# Replacements in a minibinder against a Roadblock/LAMTOR2 domain protein

A phenylalanine on a strand offered for backbone pairing marks the binding site on this target, a Roadblock/LAMTOR2 domain-containing protein from a Nitrosopumilales archaeon. All structures and outcomes here are computational predictions, and no binding has been measured.

Target sequence: MDYTPLLDKIMGLDKNIRFSLICDMHGNVVNTRHREKQENFLTENETKDALQYSVESWRVRNHHSKKIGKGKFAFVEYEKLRRITMPLNEDRMLLVTVDKDGENYEIIDRILNQIRHPENLKTSLKQENSSLDVLLPK

Starting minibinder, 83 residues: MDDYLFEVEEYENGLIATITVYYDDDVDPFPLAERLAEEGRRLLRERGFITDDTRDYRVRVEIYLEDDPPDSEPAFVYETPPV

The two are predicted to dock like this:
Amino acid sequence: MDYTPLLDKIMGLDKNIRFSLICDMHGNVVNTRHREKQENFLTENETKDALQYSVESWRVRNHHSKKIGKGKFAFVEYEKLRRITMPLNEDRMLLVTVDKDGENYEIIDRILNQIRHPENLKTSLKQENSSLDVLLPK
Amino acid sequence: MDDYLFEVEEYENGLIATITVYYDDDVDPFPLAERLAEEGRRLLRERGFITDDTRDYRVRVEIYLEDDPPDSEPAFVYETPPV
Repeated sequence: MDYTPLLDKIMGLDKNIRFSLICDMHGNVVNTRHREKQENFLTENETKDALQYSVESWRVRNHHSKKIGKGKFAFVEYEKLRRITMPLNEDRMLLVTVDKDGENYEIIDRILNQIRHPENLKTSLKQENSSLDVLLPK
Repeated sequence: MDDYLFEVEEYENGLIATITVYYDDDVDPFPLAERLAEEGRRLLRERGFITDDTRDYRVRVEIYLEDDPPDSEPAFVYETPPV
């Protein structure tokens, strides 16, 4: 349940990534990372509002999933920043904010590859399951 | 109308770009929606979400009345046809 290594990797994917956060599907924060020496565009309350909006938006997308498949990411462009959200797993959502100079699908694609790539997930799972790794199942 | 929200969502079945605007109902929304749909496609390409070869995407335009309650449905919806 410690996502610090994952958030460290995400923050390193692009210099324009300002902030990353993982929450549960009730909007409770699990982990955060800010880029050092950058001022926040949003206050703590504004961040909380964005988080609640994003969680509720994903509930709606899940309601539509029978027609158009499961959602992979959502991207919202504001004048000064961009917000990316995506499901991390059943119980967690990832939220990333990016400077307006940080463009585009390439950043999203790098994030998706980071969270979906077995080697990166295995590093986290291996540390939890080091004694059980090969004996698996139950 | 230059004040719009641009969103992109990817699903297993493809991309949806949504342009959202708020307006008075003084004007026919259909020409506005067509114009915004073309803008949405331009933004998708400019932001790198699609290329000339991309076929699995749609552009949706949602137009809301400024005075409607926050949880209202859009007053007008336009989606591009499948490519």

That phenylalanine is target F75. The binder's first strand pairs with target K72 to E77, and the following loop reaches target I68 to K70. Binder R47 and F49 meet the same strand and a nearby helix. Throughout, residues numbered below 50 are the binder's, and higher numbers are the target's. Each candidate is made from and compared with the incumbent, the best design so far.

## 1. F6→V and E9→Q

In the binder's first strand, F6 lies against target F75 and E77, and E9 forms a salt bridge with target R61. The candidate is a poorer predicted binder and is dropped. V6 keeps only its backbone hydrogen bond to E77, while Q9 hydrogen-bonds to R61. Binder E7 picks up the salt bridge, apparently without compensating for the changes.

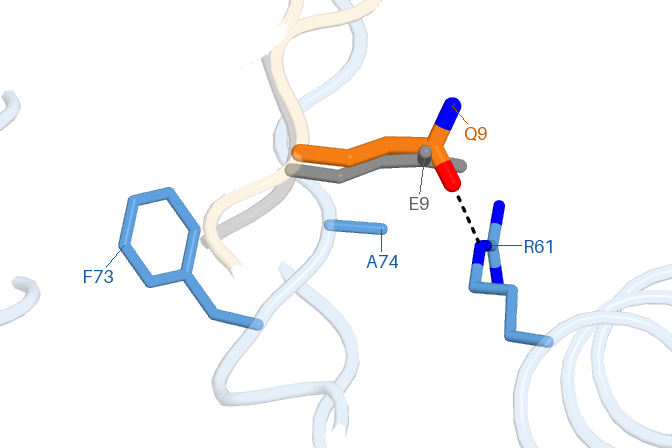
E9→Q beside target R61, F73 and A74, with the old side chain gray, the new one orange and target residues blue. Only one of the repeated predictions is pictured each time, with dashes for its possible hydrogen bonds; only those that persist from model to model count as bonds in the text.

## 2. F6→E and Y11→W

F6 again changes, along with Y11, which ends the strand against target R61, I68, K70 and G71. The pair is predicted to be severely damaging and is discarded. No reliable binding arrangement emerges. Glutamate may be repelled by E77, or tryptophan may be too bulky for the target loop.

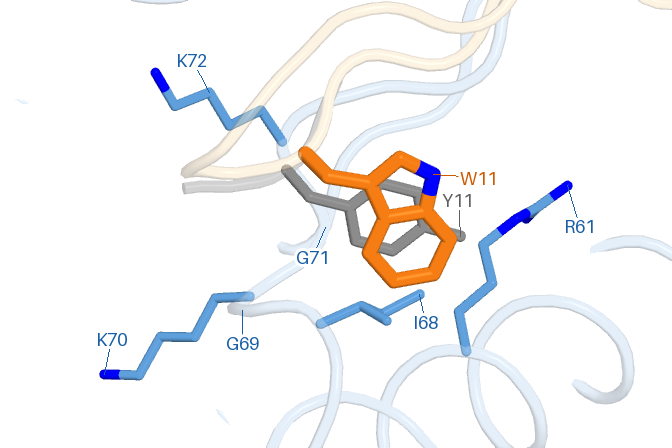
Y11→W near target R61 and the segment from I68 to K72.

## 3. V8→L and R47→T

V8 pairs with target F75 through the backbone and rests against it. R47, in the binder's first helix, forms a salt bridge with target E77 and touches N104. This candidate is a far poorer predicted binder and is set aside. Its placement is uncertain, but threonine cannot form the salt bridge, and leucine favors strands less than valine does.

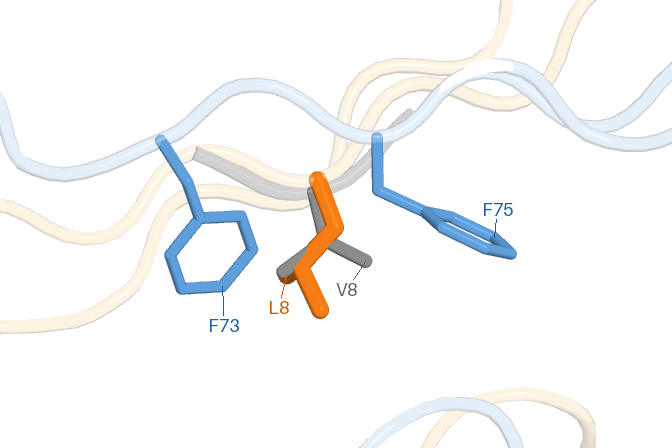
V8→L beside target F73 and F75.

## 4. E10→P and F49→Y

E10 makes backbone hydrogen bonds with target K72 and F73, plus a salt bridge to K72. Loop residue F49 nestles among target F73, F75, Y105 and I108. The replacements are predicted to be very damaging, and neither is kept. No dependable complex is obtained. Proline lacks the amide hydrogen used in strand pairing, a plausible cause, although tyrosine may contribute.

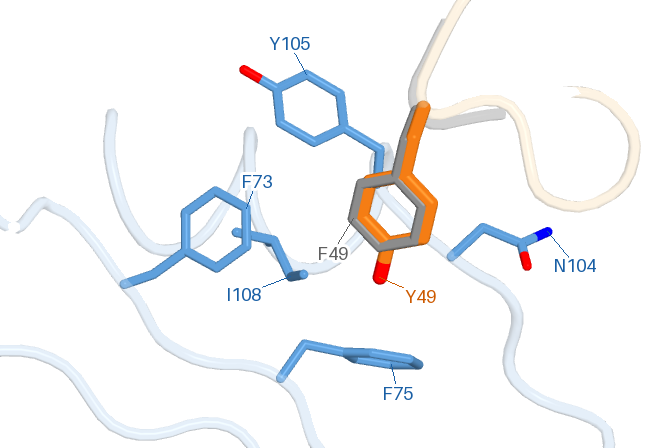
F49→Y overlaid on the earlier design's pose, with target F73, F75, N104, Y105 and I108.

## 5. N13→K and F30→Q

Loop residue N13 touches target I68 and hydrogen-bonds to its backbone, whereas F30, in the first helix, has no consistent target contact. The result is a better predicted binder and becomes the incumbent. K13 keeps the backbone pairing and contact with I68 and reaches the K67 backbone. Binder E12 gains a hydrogen bond to K70's backbone. A better-anchored loop may explain the gain, though an indirect effect of Q30 is possible.

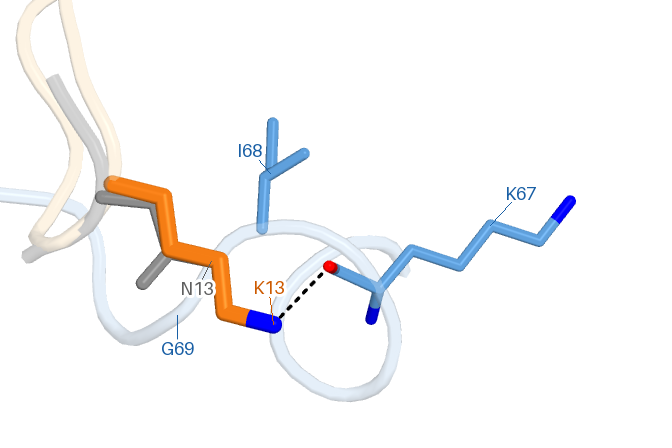
N13→K beside target K67, I68 and G69.

## 6. E10→D and R47→H

E10 and R47 form salt bridges with target K72 and E77, respectively. Replacing both is predicted to be damaging, so the incumbent stays. D10 retains all of glutamate's contacts, while H47 touches F75 and makes only a hydrogen bond to E77. The lost salt bridge is a likely cost, as is aspartate's low strand propensity.

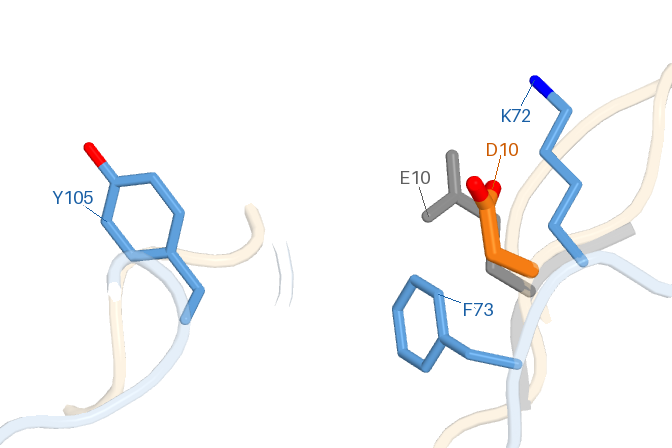
E10→D near target K72, F73 and Y105.

## 7. F6→Y and E12→D

F6 contacts target F75 and E77, and loop residue E12 lies along G69 and K70, bonding to the latter's backbone. The candidate is a poorer predicted binder and is not retained. Y6 adds a hydrogen bond to E77, but the shorter D12 keeps its hydrogen bonds while losing packing against K70. Binder R47 leaves N104, and E7 gains a salt bridge to R61. The lost packing may outweigh these additions.

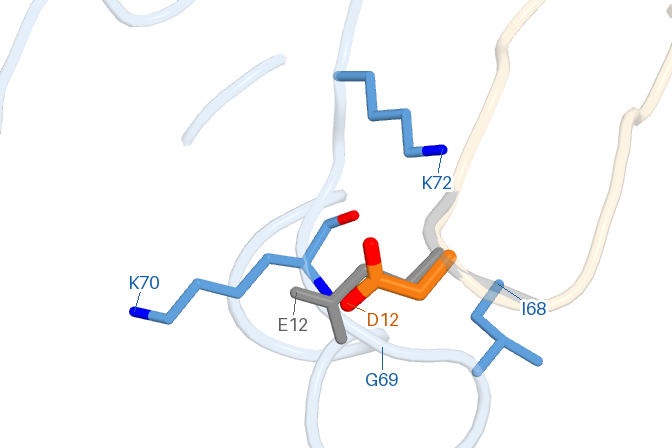
E12→D with target I68, G69, K70 and K72.

## 8. L5→V and E10→R

In the incumbent's strand, L5 touches target V76 and E10 pairs its charge with K72. The combination is predicted to be advantageous and is carried forward. V5 now meets Y78, and R10 keeps the backbone bonds and packing at K72 and F73, showing that this salt bridge is dispensable in the model. Binder E7 gains one with R61, while K13 releases K67. Valine's preference for strands may help.

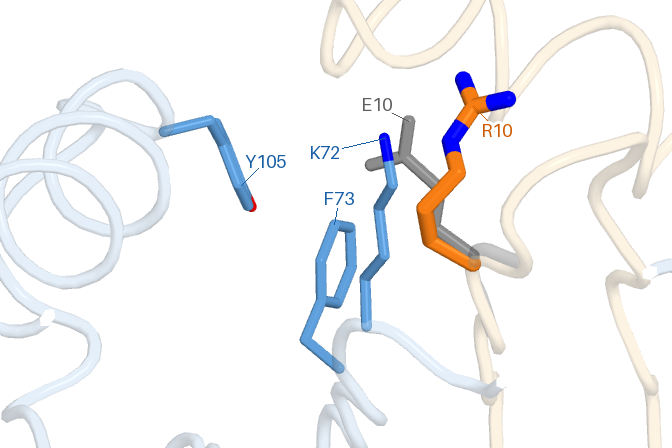
E10→R near target K72, F73 and Y105.

## 9. Y11→F and R47→L

Y11 rests on target R61, I68 and G71. R47 bridges to E77 and now also touches and hydrogen-bonds to Y105. This candidate, a poorer predicted binder, is dropped. F11 preserves the ring's contacts and adds K70, whereas L47 meets F75 and Y105 without any polar bond. The loss of arginine seems the likelier cause.

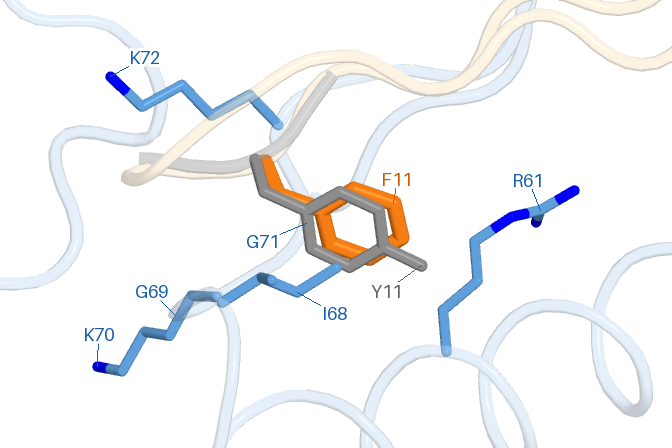
Y11→F with target R61 and I68 to K72, the old binder overlaid on the new pose.

## 10. V5→A and K13→M

V5 touches target Y78, and K13 lies against I68 with a backbone hydrogen bond. The pair is predicted to be damaging and is not adopted. M13 reproduces lysine's contacts, but A5 has no lasting partner. Alanine is probably too small to secure this end of the strand, though losing lysine's charge could also matter.

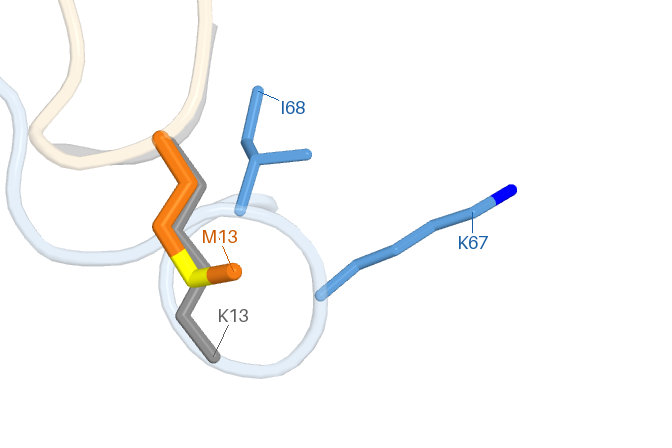
K13→M beside target K67 and I68.

## 11. V8→S and R47→F

V8 sits on target F75, while R47 engages E77 and Y105. The candidate is a much poorer predicted binder, leaving the incumbent in place. S8 still pairs with and touches F75, but offers less nonpolar surface. F47 contacts only F75. A ring there apparently cannot offset the lost polar bonds and the smaller strand residue together.

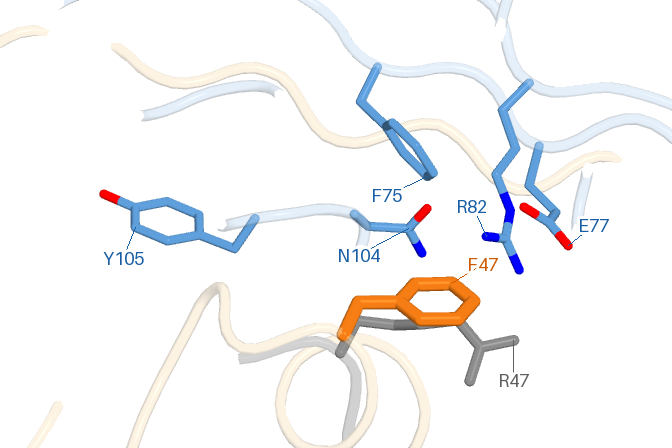
R47→F among target F75, E77, R82, N104 and Y105.

## 12. R10→D and E12→V

R10 pairs with target K72 and F73, and E12 touches G69, K70 and K72. These replacements are predicted to be strongly damaging and are discarded. D10 keeps arginine's contacts without a salt bridge to K72. V12 loses G69, K72 and one hydrogen bond to K70's backbone. Despite small gains elsewhere, a looser loop and a weaker strand former at position 10 may account for the decline.

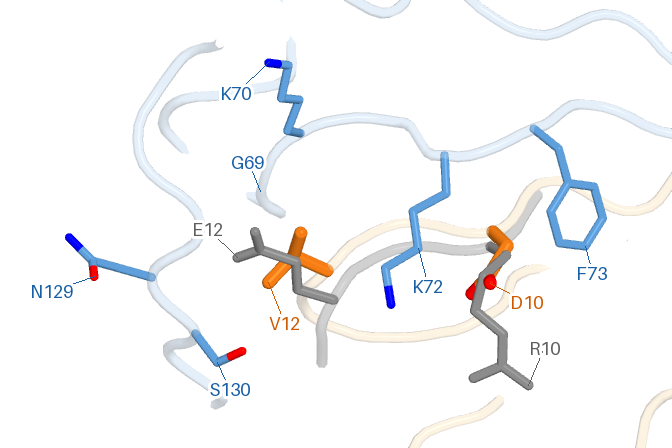
R10→D and E12→V with target G69, K70, K72 and F73, the old binder overlaid on the new pose.

## 13. R47→E and F49→Y

R47 bonds to target E77 and Y105, and F49 occupies the patch of F73, F75, Y105 and I108. A far poorer predicted binder results, and it is set aside. Y49 keeps all those neighbors, while E47 makes only a hydrogen bond to N104. Reversing the charge near E77 is probably costly, and the tyrosine hydroxyl may suit the nonpolar patch poorly.

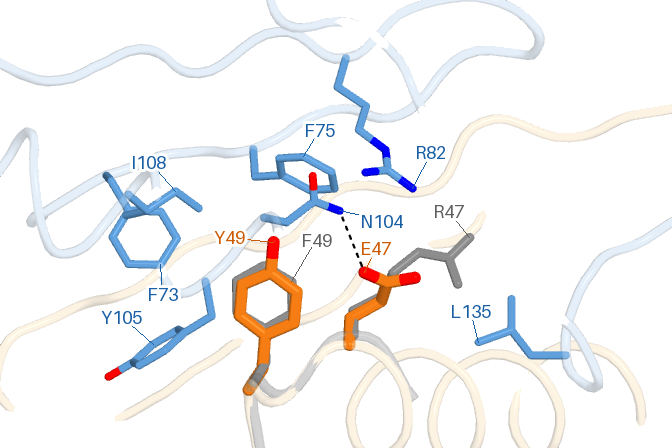
R47→E and F49→Y with target F73, F75, R82, N104, Y105 and I108, the old binder overlaid on the new pose.

## 14. V8→M and Y11→M

V8 contacts target F75, and Y11 covers R61, I68 and G71. The two methionines are predicted to be highly damaging, so neither is kept. M8 additionally reaches F73, but M11 only grazes the stretch from I68 to K72, and binder K13 detaches from I68. This suggests that the ring at position 11 helps seat the adjoining binder loop.

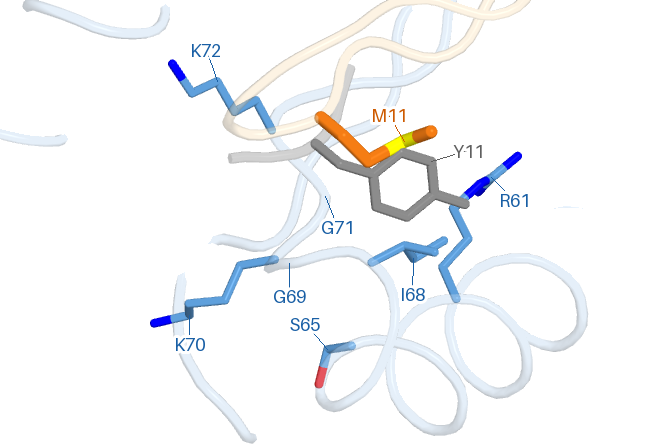
Y11→M near target R61, S65 and I68 to K72.

## 15. R10→T and K13→G

R10 lies against target K72 and F73, and K13 against I68. The candidate is a much poorer predicted binder and is dropped. Backbone pairing survives at both positions, but T10 no longer packs against K72, nor G13 against I68. Binder E12 also loses a hydrogen bond to K70. Shorter side chains and glycine's flexibility probably loosen this region.

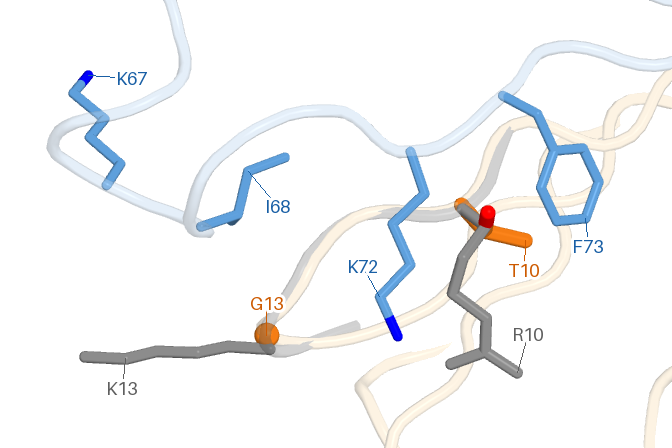
R10→T and K13→G with target K67, I68, K72 and F73.

## 16. V5→I and R10→Q

V5 meets target Y78, and R10 meets K72 and F73. The replacements are predicted to be tolerated, with about the same outcome, and the incumbent is retained. I5 and Q10 reproduce the earlier contacts. Position 10 seems to need length more than a particular charge.

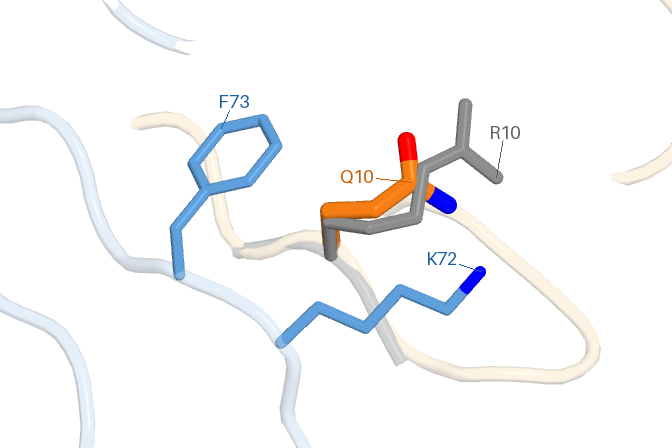
R10→Q beside target K72 and F73.

## 17. F6→L and E7→Q

F6 packs against target F75 and E77. Its strand neighbor E7 touches V76 and forms a salt bridge with R61. This candidate is a better predicted binder and becomes the incumbent. L6 keeps only the backbone bond to E77, Q7 keeps only V76, and binder Y11 regains K70. The contacts do not explain the improvement, and neither replacement can be credited alone.

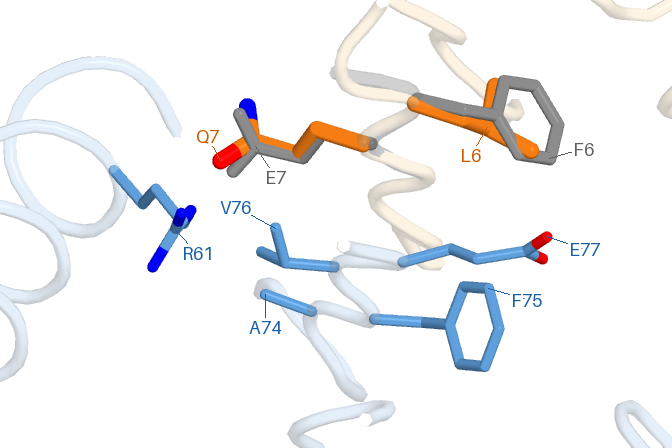
F6→L and E7→Q with target R61, A74, F75, V76 and E77.

## The final design

Candidate 17 is the best overall, carrying L5→V, F6→L, E7→Q, E10→R, N13→K and F30→Q. It is a far better predicted binder than the starting design, and its interface is modelled with confidence.

Final sequence: MDDYVLQVERYEKGLIATITVYYDDDVDPQPLAERLAEEGRRLLRERGFITDDTRDYRVRVEIYLEDDPPDSEPAFVYETPPV

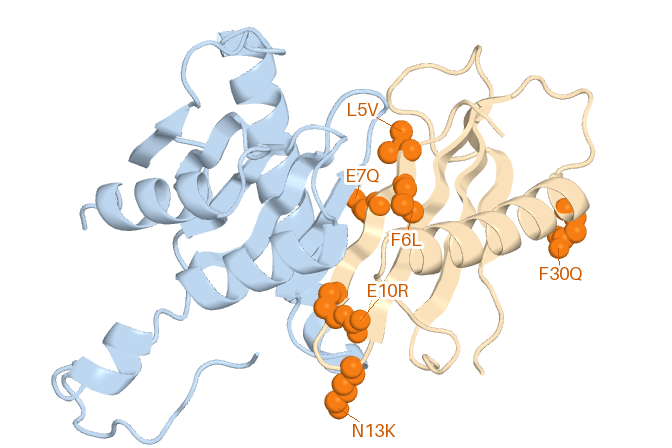
The final complex, with the target pale blue, the binder pale orange and side chains that differ from the start as orange spheres.

## What the predictions favor

Because replacements came in pairs, preferences at single positions are inferences. The predictions favor a binder strand and loop paired with the target backbone through positions 6, 8, 10, 12 and 13. Along it, they favor valine or isoleucine at 5 against target Y78, valine at 8 against F75, and a long side chain such as arginine or glutamine at 10. Leucine at 6 with glutamine at 7 suits the models without an aromatic contact.

Toward the target loop, the preferred residues are glutamate at 9 for R61, tyrosine at 11, glutamate at 12 along K70, and lysine at 13 against I68. Beyond the strand, the predictions favor arginine at 47 for target E77 and phenylalanine at 49 among F73, F75, Y105 and I108.

Every candidate replacing binder V8, Y11, E12, R47 or F49 is a poorer predicted binder. The models also argue against proline or short side chains at 10, alanine at 5, glycine at 13, and acidic residues facing target E77.